# An antibody Fv against a Rhodobacterales H-NS family protein

The starting design is an antibody Fv that sits across several helices and loops of an H-NS histone family protein from Rhodobacterales, with its heavy chain supplying most of the interface. All structures and outcomes described here are computational predictions, not laboratory measurements.

Target: MDIDLKQYSRSELLELTKQIDETMENKLKQNMKNALAEMVEVAKKHDVPFADVIEFYERKNRKKPAQVGLTYTNPNDPSQTWTGKGRRPAWVLEMLREGMTYDDMLT

Starting design: VH: QVQLVQSGAEVKKPGSSVKVSCKASGYTFDKFAISWVRQAPGQGLEWIGGIITKYGITNYNAKFQGRVTITVDKSTTTAYMELSSLRSEDTAVYFCARQLPRRSGRHMTVWGQGTTVTVSS VL: DIQMTQSPSSLSASVGDRVTITCKASQSIFNYLAWYQQKPGKAPKFLIYAASNLGSGVPDRFSGSGSGTDFTLTISSLQPEDFATYFCQQYYDDPLTFGQGTKLEIK

Co-folded model of the target and the binder:
């Protein structure tokens, strides 16, 4: 597609930028909806309710251990980080008690 | 420190709209979801809807579908709830609350202070 | 919609008493249940998630149990600051729903 931007005024370019941003946001939302619909169909093909697949995934993720070499950041204080190595910092234990998983704390 | 600070009390006439703000601070805003919950005088808690802040994906209680809009402004880490076509039974304290954006984390760990909305003639 | 029914609606107790509040779901919610404490004029305060896991800073005199449809909140030895209204909340499915509340009053 060949667009000559030089033919537009500055105010027209600002309005075009606004319209582009809105369109991109709408496309992301539509992509998420389409992905969800496909995932529901996959669950149906396997004769399982999609909600049960999500519960299965979340249960596995709750049991997933921290991985050495990744960086974990306290969502409640981004200045606090941990490498997954050694004894768990007190803030990590606090976040787990609030119902977070290690994946929730990945940077 | 982690907190949610809401806009001030509002008095509205029937048929008008109200938009309540919820400013989040002290945490990574796009890692969470925000729910809106209301409490009529002397009554229990009623969920209005919520938003996954990273994607702007909303879900509403069917009771409010068509009258409520929940939005976020990521640049100011602020969530908004707008309720239209107000009625006297919409008189309540409106709370925002933080939750994780996944099913197992939809308990509400941090609450705003509440915004009193009074709808009267 | 999943209805949450609490009992009793209110109760009177003395400092030092053991109290139990129950919450029943209209269908299985597995362990996707939270408890909150609310004092007059204040926002709810988070106590328990996943039926039995205490949040950070919640005194260990609070405990929760149950799964499926029947849940309990227990305070093993009431303190003066525990006189409040308590709500259960399911987060298994939308809409998120709360019990009607149990008001705990000083005798």
């Amino acid at each position: 597609m060949d667009i000559d931007l030089k033919q537009y005024s500055r105010s027209e370019l600002l309005e075009l930028t606004k319209q582009i941003d809105e369109t991109m946001e709408n496309k992301l939302k539509q992509n998420m909806k389409n992905a969800l619909a496909e995932m529901v169909e996959v669950a149906k093909k396997h004769d399982v309710p999609f909600a049960d697949v999500i519960e299965f995934y979340e249960r596995k993720n709750r049991k997933k251990p921290a991985q050495v070499g990744l960086t974990y950041t306290n969502p409640n204080d981004p200045s606090q980080t941990w490498t997954g190595k050694g004894r768990r910092p007190a803030w990590v234990l606090e976040m787990l008690r609030e119902g977070m998983t290690y994946d929730d704390m990945l940077t | 420190q982690v907190q949610l600070v809401q806009s001030g009390a509002e008095v509205k006439k029937p048929g008008s709209s109200v938009k309540v703000s919820c400013k989040a601070s002290g945490y990574t805003f796009d890692k969470f979801a925000i729910s809106w919950v209301r409490q009529a005088p002397g009554q229990g808690l009623e969920w209005i809807g919520g938003i996954i802040t990273k994607y702007g994906i909303t879900n509403y209680n069917a009771k409010f579908q068509g009258r409520v809009t929940i939005t976020v402004d990521k640049s100011t880490t602020t969530a908004y709830m707008e309720l239209s076509s107000l009625r006297s039974e919409d008189t309540a304290v409106y709370f925002c609350a933080r939750q994780l954006p996944r099913r197992s984390g939809r308990h509400m760990t941090v609450w705003g202070q509440g915004t009193t909305v009074t709808v009267s003639s | 919609d999943i209805q949450m029914t609490q009992s009793p609606s209110s109760l009177s107790a003395s400092v030092g008493d053991r109290v139990t509040i129950t919450c029943k779901a209209s269908q299985s919610i597995f362990n996707y249940l939270a408890w909150y404490q609310q004092k007059p004029g204040k926002a709810p305060k988070f106590l328990i998630y996943a039926a039995s896991n205490l949040g950070s800073g919640v005194p260990d005199r609070f405990s929760g149990s149950g799964s499926g449809t029947d849940f309990t909140l227990t305070i093993s030895s009431l303190q003066p600051e525990d006189f409040a209204t308590y709500f259960c909340q399911q987060y298994y499915d939308d809409p998120l729903t709360f019990g009607q509340g149990t008001k705990l009053e000083i005798k």

Binder residues carry H: or L: for the heavy or light chain, while target residues have no prefix. Numbering is sequential along each chain and follows no antibody scheme.

CDR-H3 reaches both the target helix bearing Glu55 and Glu58 and the stretch from Glu98 to Asp104. The light chain flanks it, with L:Tyr32 on Glu55 and L:Tyr49 beside Glu98. CDR-H1 meets Pro75 and Met100, and CDR-H2 rests on Leu28 and Met32. Each mutant is made from, and compared with, the best design so far, called the working design.

## The light-chain framework and CDR-H3

The first mutation, L:Y49F, alters a framework tyrosine that lies against Arg97, Glu98 and Gly99 and hydrogen-bonds to the Leu96 backbone. Predicted affinity is higher, and the mutant becomes the working design. Phenylalanine keeps the packing without the hydrogen bond, while H:Thr109 now touches and hydrogen-bonds to Glu98. The ring appears to matter more than its hydroxyl.

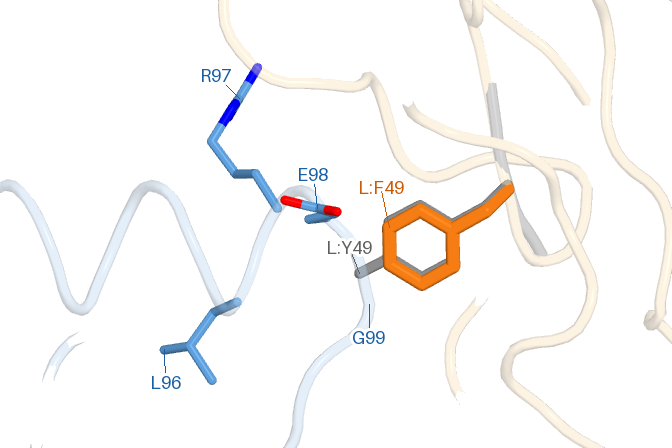
L:Y49F, with the old side chain in gray, the new in orange, and target residues Leu96 to Gly99 in blue. These views use one predicted model apiece and draw its polar contacts as dashes; the description keeps to bonds found in a majority of the models.

In CDR-H3, H:R103E reverses the charge of an arginine that forms a salt bridge with Glu55. The mutant is predicted to bind worse. It cannot be placed reliably on the target, but repulsion from Glu55 and Glu58 is a plausible cause.

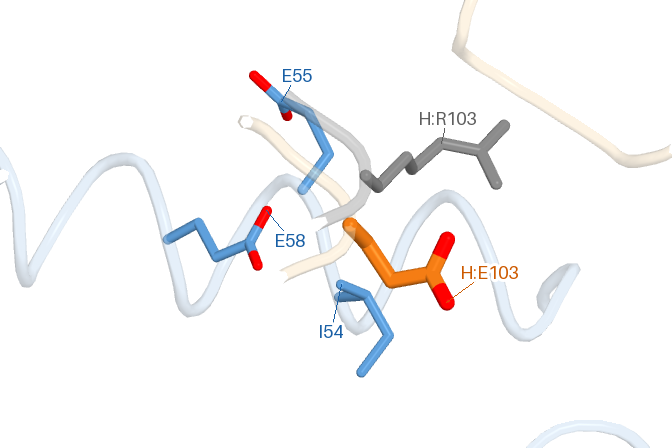
H:R103E beside Ile54, Glu55 and Glu58.

H:R102S shortens the neighboring arginine, which pairs with Glu58 and Asp104 and hydrogen-bonds to the Gly99 backbone. This mutation is predicted to be damaging. The modelled arrangement is uncertain, although a small, neutral serine is unlikely to link acidic groups on separate parts of the target.

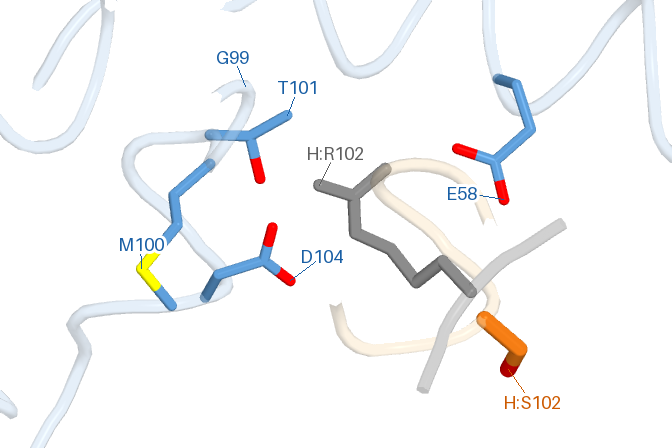
H:R102S with Glu58, Gly99 and Asp104.

H:Leu100 rests against Gly99 and Met100, and H:L100V gives it a shorter, β-branched side chain. Predicted affinity is lower. No dependable binding geometry emerges, so the idea that valine falls short of Met100 remains an inference.

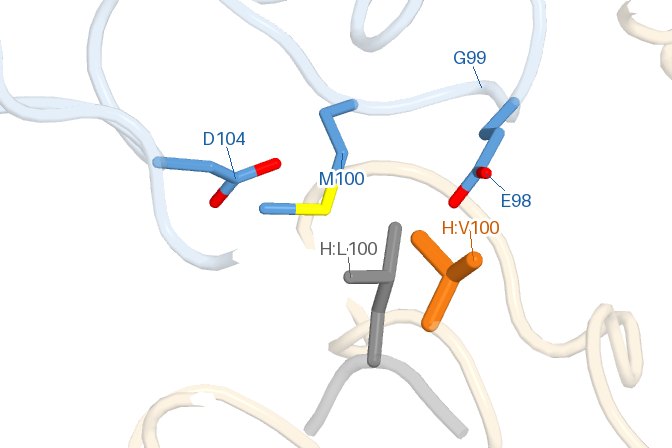
H:L100V near Glu98, Gly99, Met100 and Asp104.

H:S104T adds a methyl group to a serine that hydrogen-bonds to Glu58. The resulting Fv is predicted to bind worse. Threonine touches Glu58 without that bond, and the backbone of H:Gly56 loses its hydrogen bond to Lys29. A branched side chain may fit poorly at this point in the loop.

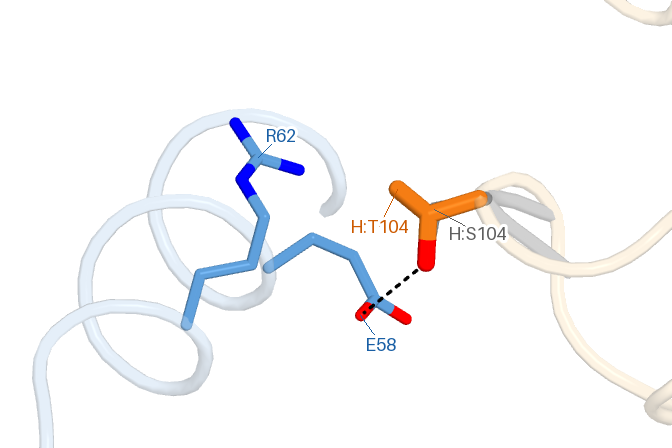
H:S104T beside Glu58 and Arg62.

H:R103H/H:S104G/L:S56N replaces the arginine paired with Glu55, the serine bonded to Glu58, and a CDR-L2 serine that only grazes Glu94 and Arg97. The combination is predicted to be advantageous, and all three mutations enter the working design. H:His103 lies against Ile54 and Glu58, and both it and H:Gly104 hydrogen-bond to Glu58 through their backbones. L:Asn56 bonds to the Glu94 backbone, and L:Phe30 settles against Glu55. These contacts seem to outweigh the lost salt bridge, though no single mutation can be credited.

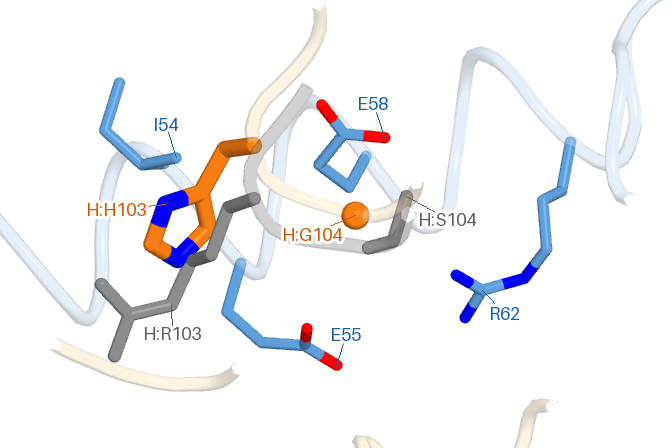
H:R103H/H:S104G with Ile54, Glu55, Glu58 and Arg62.

H:L100I/H:R102S/L:F49Y changes the leucine on Gly99 and Met100, the arginine between Glu58 and Asp104, and the phenylalanine along Arg97 to Gly99. Predicted affinity is much lower. Isoleucine makes only glancing contact, and serine trades the salt bridges for a hydrogen bond to Arg62, which the H:Gly104 backbone also reaches. Tyrosine recovers its bond to Leu96. Earlier mutants disfavor both H:Ser102 and L:Tyr49, so the penalty may well be shared.

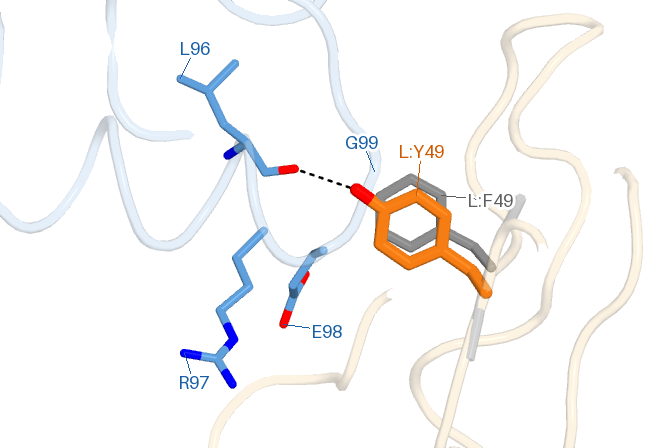
L:F49Y against Leu96, Arg97, Glu98 and Gly99.

H:G104T places a side chain on the glycine whose backbone bonds to Glu58. The mutation is predicted to be severely damaging. Threonine holds no lasting contact with the target. Having now fared worse than both serine and glycine, it probably restricts the loop shape that suits this helix.

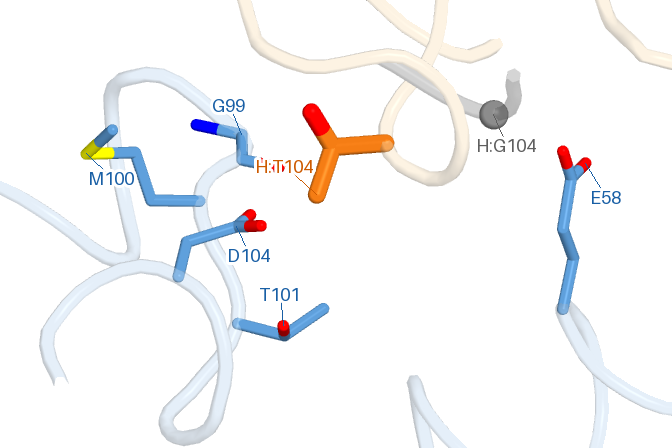
H:G104T with Glu58, Gly99, Met100 and Asp104.

## The flanking loops of both chains

H:G26I/H:Y55P/H:T109V alters a CDR-H1 glycine that brushes Asn76, a CDR-H2 tyrosine resting on Leu28, and a CDR-H3 threonine that at this stage only skims Glu98. This mutant is predicted to bind far worse. Isoleucine remains marginal, proline meets Leu28 and Lys29, valine meets Glu98, and H:Tyr27 reaches Pro78. However, H:Thr28 and H:Lys31 lose their hydrogen bonds to the backbones of Pro75 and Asp104, respectively. The added packing apparently fails to compensate for a disturbed CDR-H1, but the mutations' effects cannot be separated.

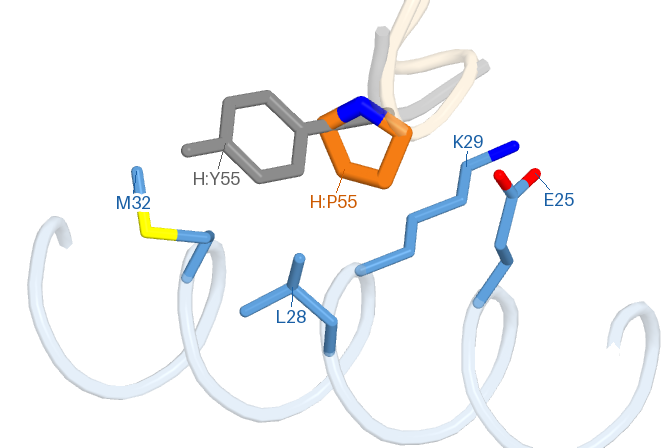
H:Y55P beside Glu25, Leu28, Lys29 and Met32.

In CDR-L2, L:N56Y replaces the asparagine that touches Glu94 and bonds to its backbone. The mutation is predicted to be tolerated, with essentially no change, and the working design keeps asparagine. Tyrosine lies against Glu94 without the hydrogen bond, suggesting that the bond is dispensable or that the ring makes up for it.

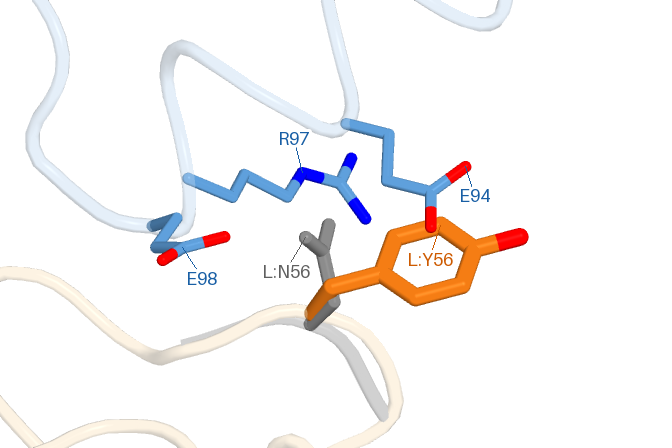
L:N56Y near Glu94, Arg97 and Glu98.

In CDR-L1, L:N31D puts a negative charge in place of an asparagine with no persistent target contact. Predicted affinity is much higher, and the mutation joins the working design. Aspartate forms salt bridges with Arg59 and Arg62, while L:Tyr32 gains packing against Glu58 and L:Asn56 against Arg97. Because asparagine and aspartate are nearly the same size, charge complementarity is the likely explanation: the helix that presents Glu55 and Glu58 also offers a basic patch.

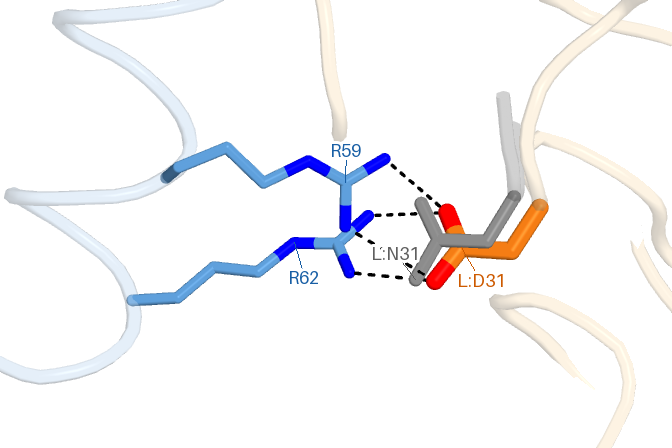
L:N31D with Arg59 and Arg62.

## The surroundings of Glu98

H:H107N exchanges a CDR-H3 histidine that hydrogen-bonds to the Glu98 backbone. Predicted affinity is about the same, and histidine is retained. Asparagine makes the equivalent bond, although H:Thr109 loses its bond to Glu98 and L:Phe30 its packing against Glu55. A hydrogen-bond donor may be the main requirement here.

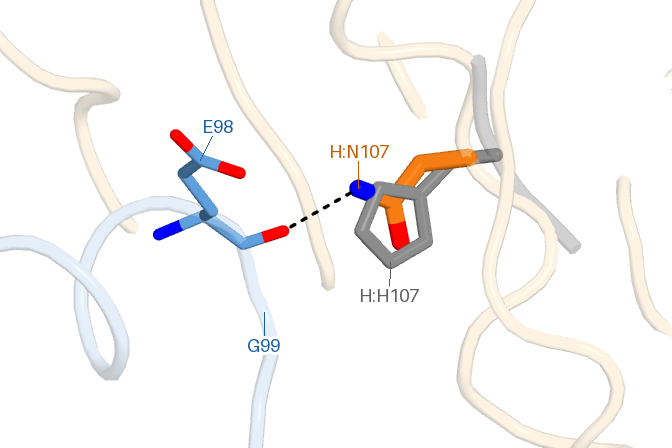
H:H107N beside Glu98 and Gly99.

L:F49M substitutes a flexible side chain for the ring covering Arg97, Glu98 and Gly99. The mutant is predicted to bind much worse. Methionine keeps only the Gly99 contact, H:Thr109 lets go of Glu98, and L:Tyr32 leaves Glu58. New contacts form between H:Leu100 and Gly99, H:Gly104 and Glu58, and L:Asn56 and Arg97, but seem insufficient. Since tyrosine and phenylalanine each cover the whole patch, a flat aromatic face probably suits it.

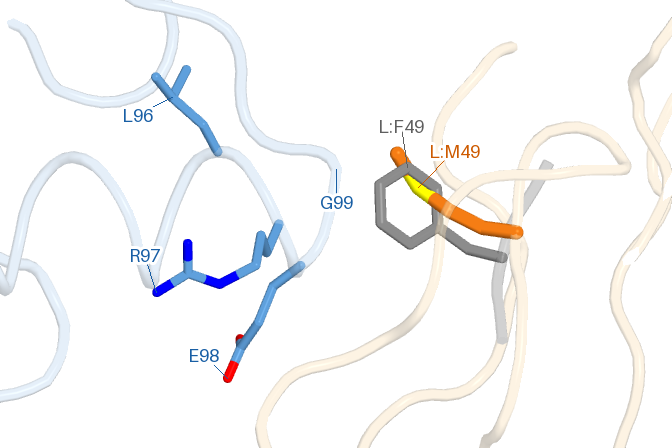
L:F49M against Leu96, Arg97, Glu98 and Gly99.

At the base of CDR-H3, H:R98T removes an arginine that hydrogen-bonds to Asn76 and forms a salt bridge with Glu98. It is predicted to be highly damaging. The complex is too uncertain for new contacts to be read, but threonine presumably lacks the reach and charge to replace these interactions.

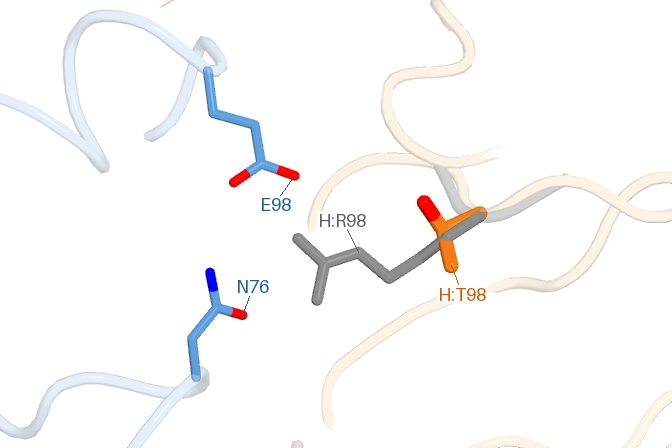
H:R98T laid onto the working design's pose, with Asn76 and Glu98.

H:Y55F/L:A50T/L:G55R changes the tyrosine on Leu28 and Met32, together with CDR-L2 residues that lightly touch Arg62 and Arg97, respectively. Predicted affinity is lower. Phenylalanine retains only Leu28, H:Ile57 also loses Met32, and threonine stays at the edge of Arg62. L:Arg55 forms a salt bridge with Glu98 while H:Arg98 loses its own, which hints at competition between the arginines. Elsewhere, H:Lys74 pairs with Glu25, H:Leu100 meets Asp104 and H:His107 meets Gly99. The losses may outweigh these gains, though no mutation can be singled out.

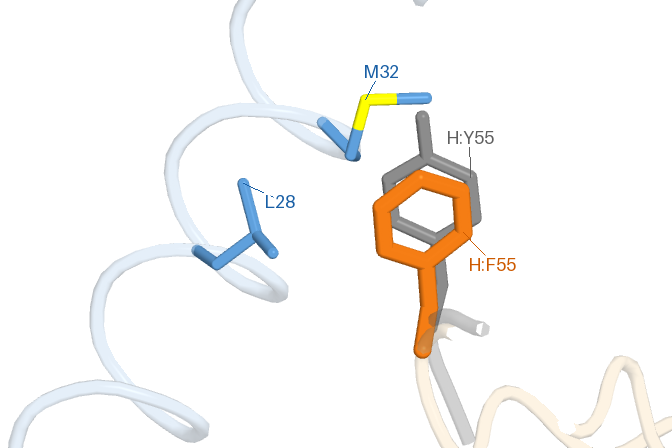
H:Y55F beside Leu28 and Met32.

## The interface as a whole

The best design overall carries H:R103H/H:S104G/L:N31D/L:Y49F/L:S56N. It is predicted to bind far better than the starting design, and its interface is modelled with confidence.

Final design: VH: QVQLVQSGAEVKKPGSSVKVSCKASGYTFDKFAISWVRQAPGQGLEWIGGIITKYGITNYNAKFQGRVTITVDKSTTTAYMELSSLRSEDTAVYFCARQLPRHGGRHMTVWGQGTTVTVSS VL: DIQMTQSPSSLSASVGDRVTITCKASQSIFDYLAWYQQKPGKAPKFLIFAASNLGNGVPDRFSGSGSGTDFTLTISSLQPEDFATYFCQQYYDDPLTFGQGTKLEIK

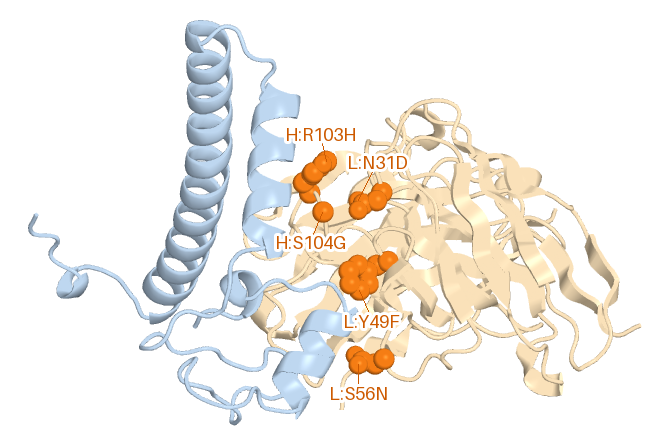
The final complex, with the target in pale blue, the binder in pale orange, and side chains that differ from the start as orange spheres.

The predictions favor a binder that matches the target's charges locally. Long, positive side chains carry the center of the interface, with H:Arg98 joining Asn76 to Glu98 and H:Arg102 joining Glu58 to Asp104, while the negative L:Asp31 meets Arg59 and Arg62. They also favor nonpolar residues of particular shape: H:Leu100 on Met100 and the aromatic L:Phe49 along Arg97 to Gly99. H:His103 and the small H:Gly104 are supported as part of a combination with L:Asn56. There is some latitude at H:His107, where asparagine serves as a donor, and at L:Asn56, which accepts tyrosine.

The same predictions argue against shortening either central arginine, placing an acid at H:103, using β-branched residues at H:100 or H:104, and removing the ring at L:49. More tentatively, they disfavor new contacts that come at the expense of the CDR-H1 hydrogen bonds, the CDR-H2 packing against Met32, or the salt bridge from H:Arg98 to Glu98.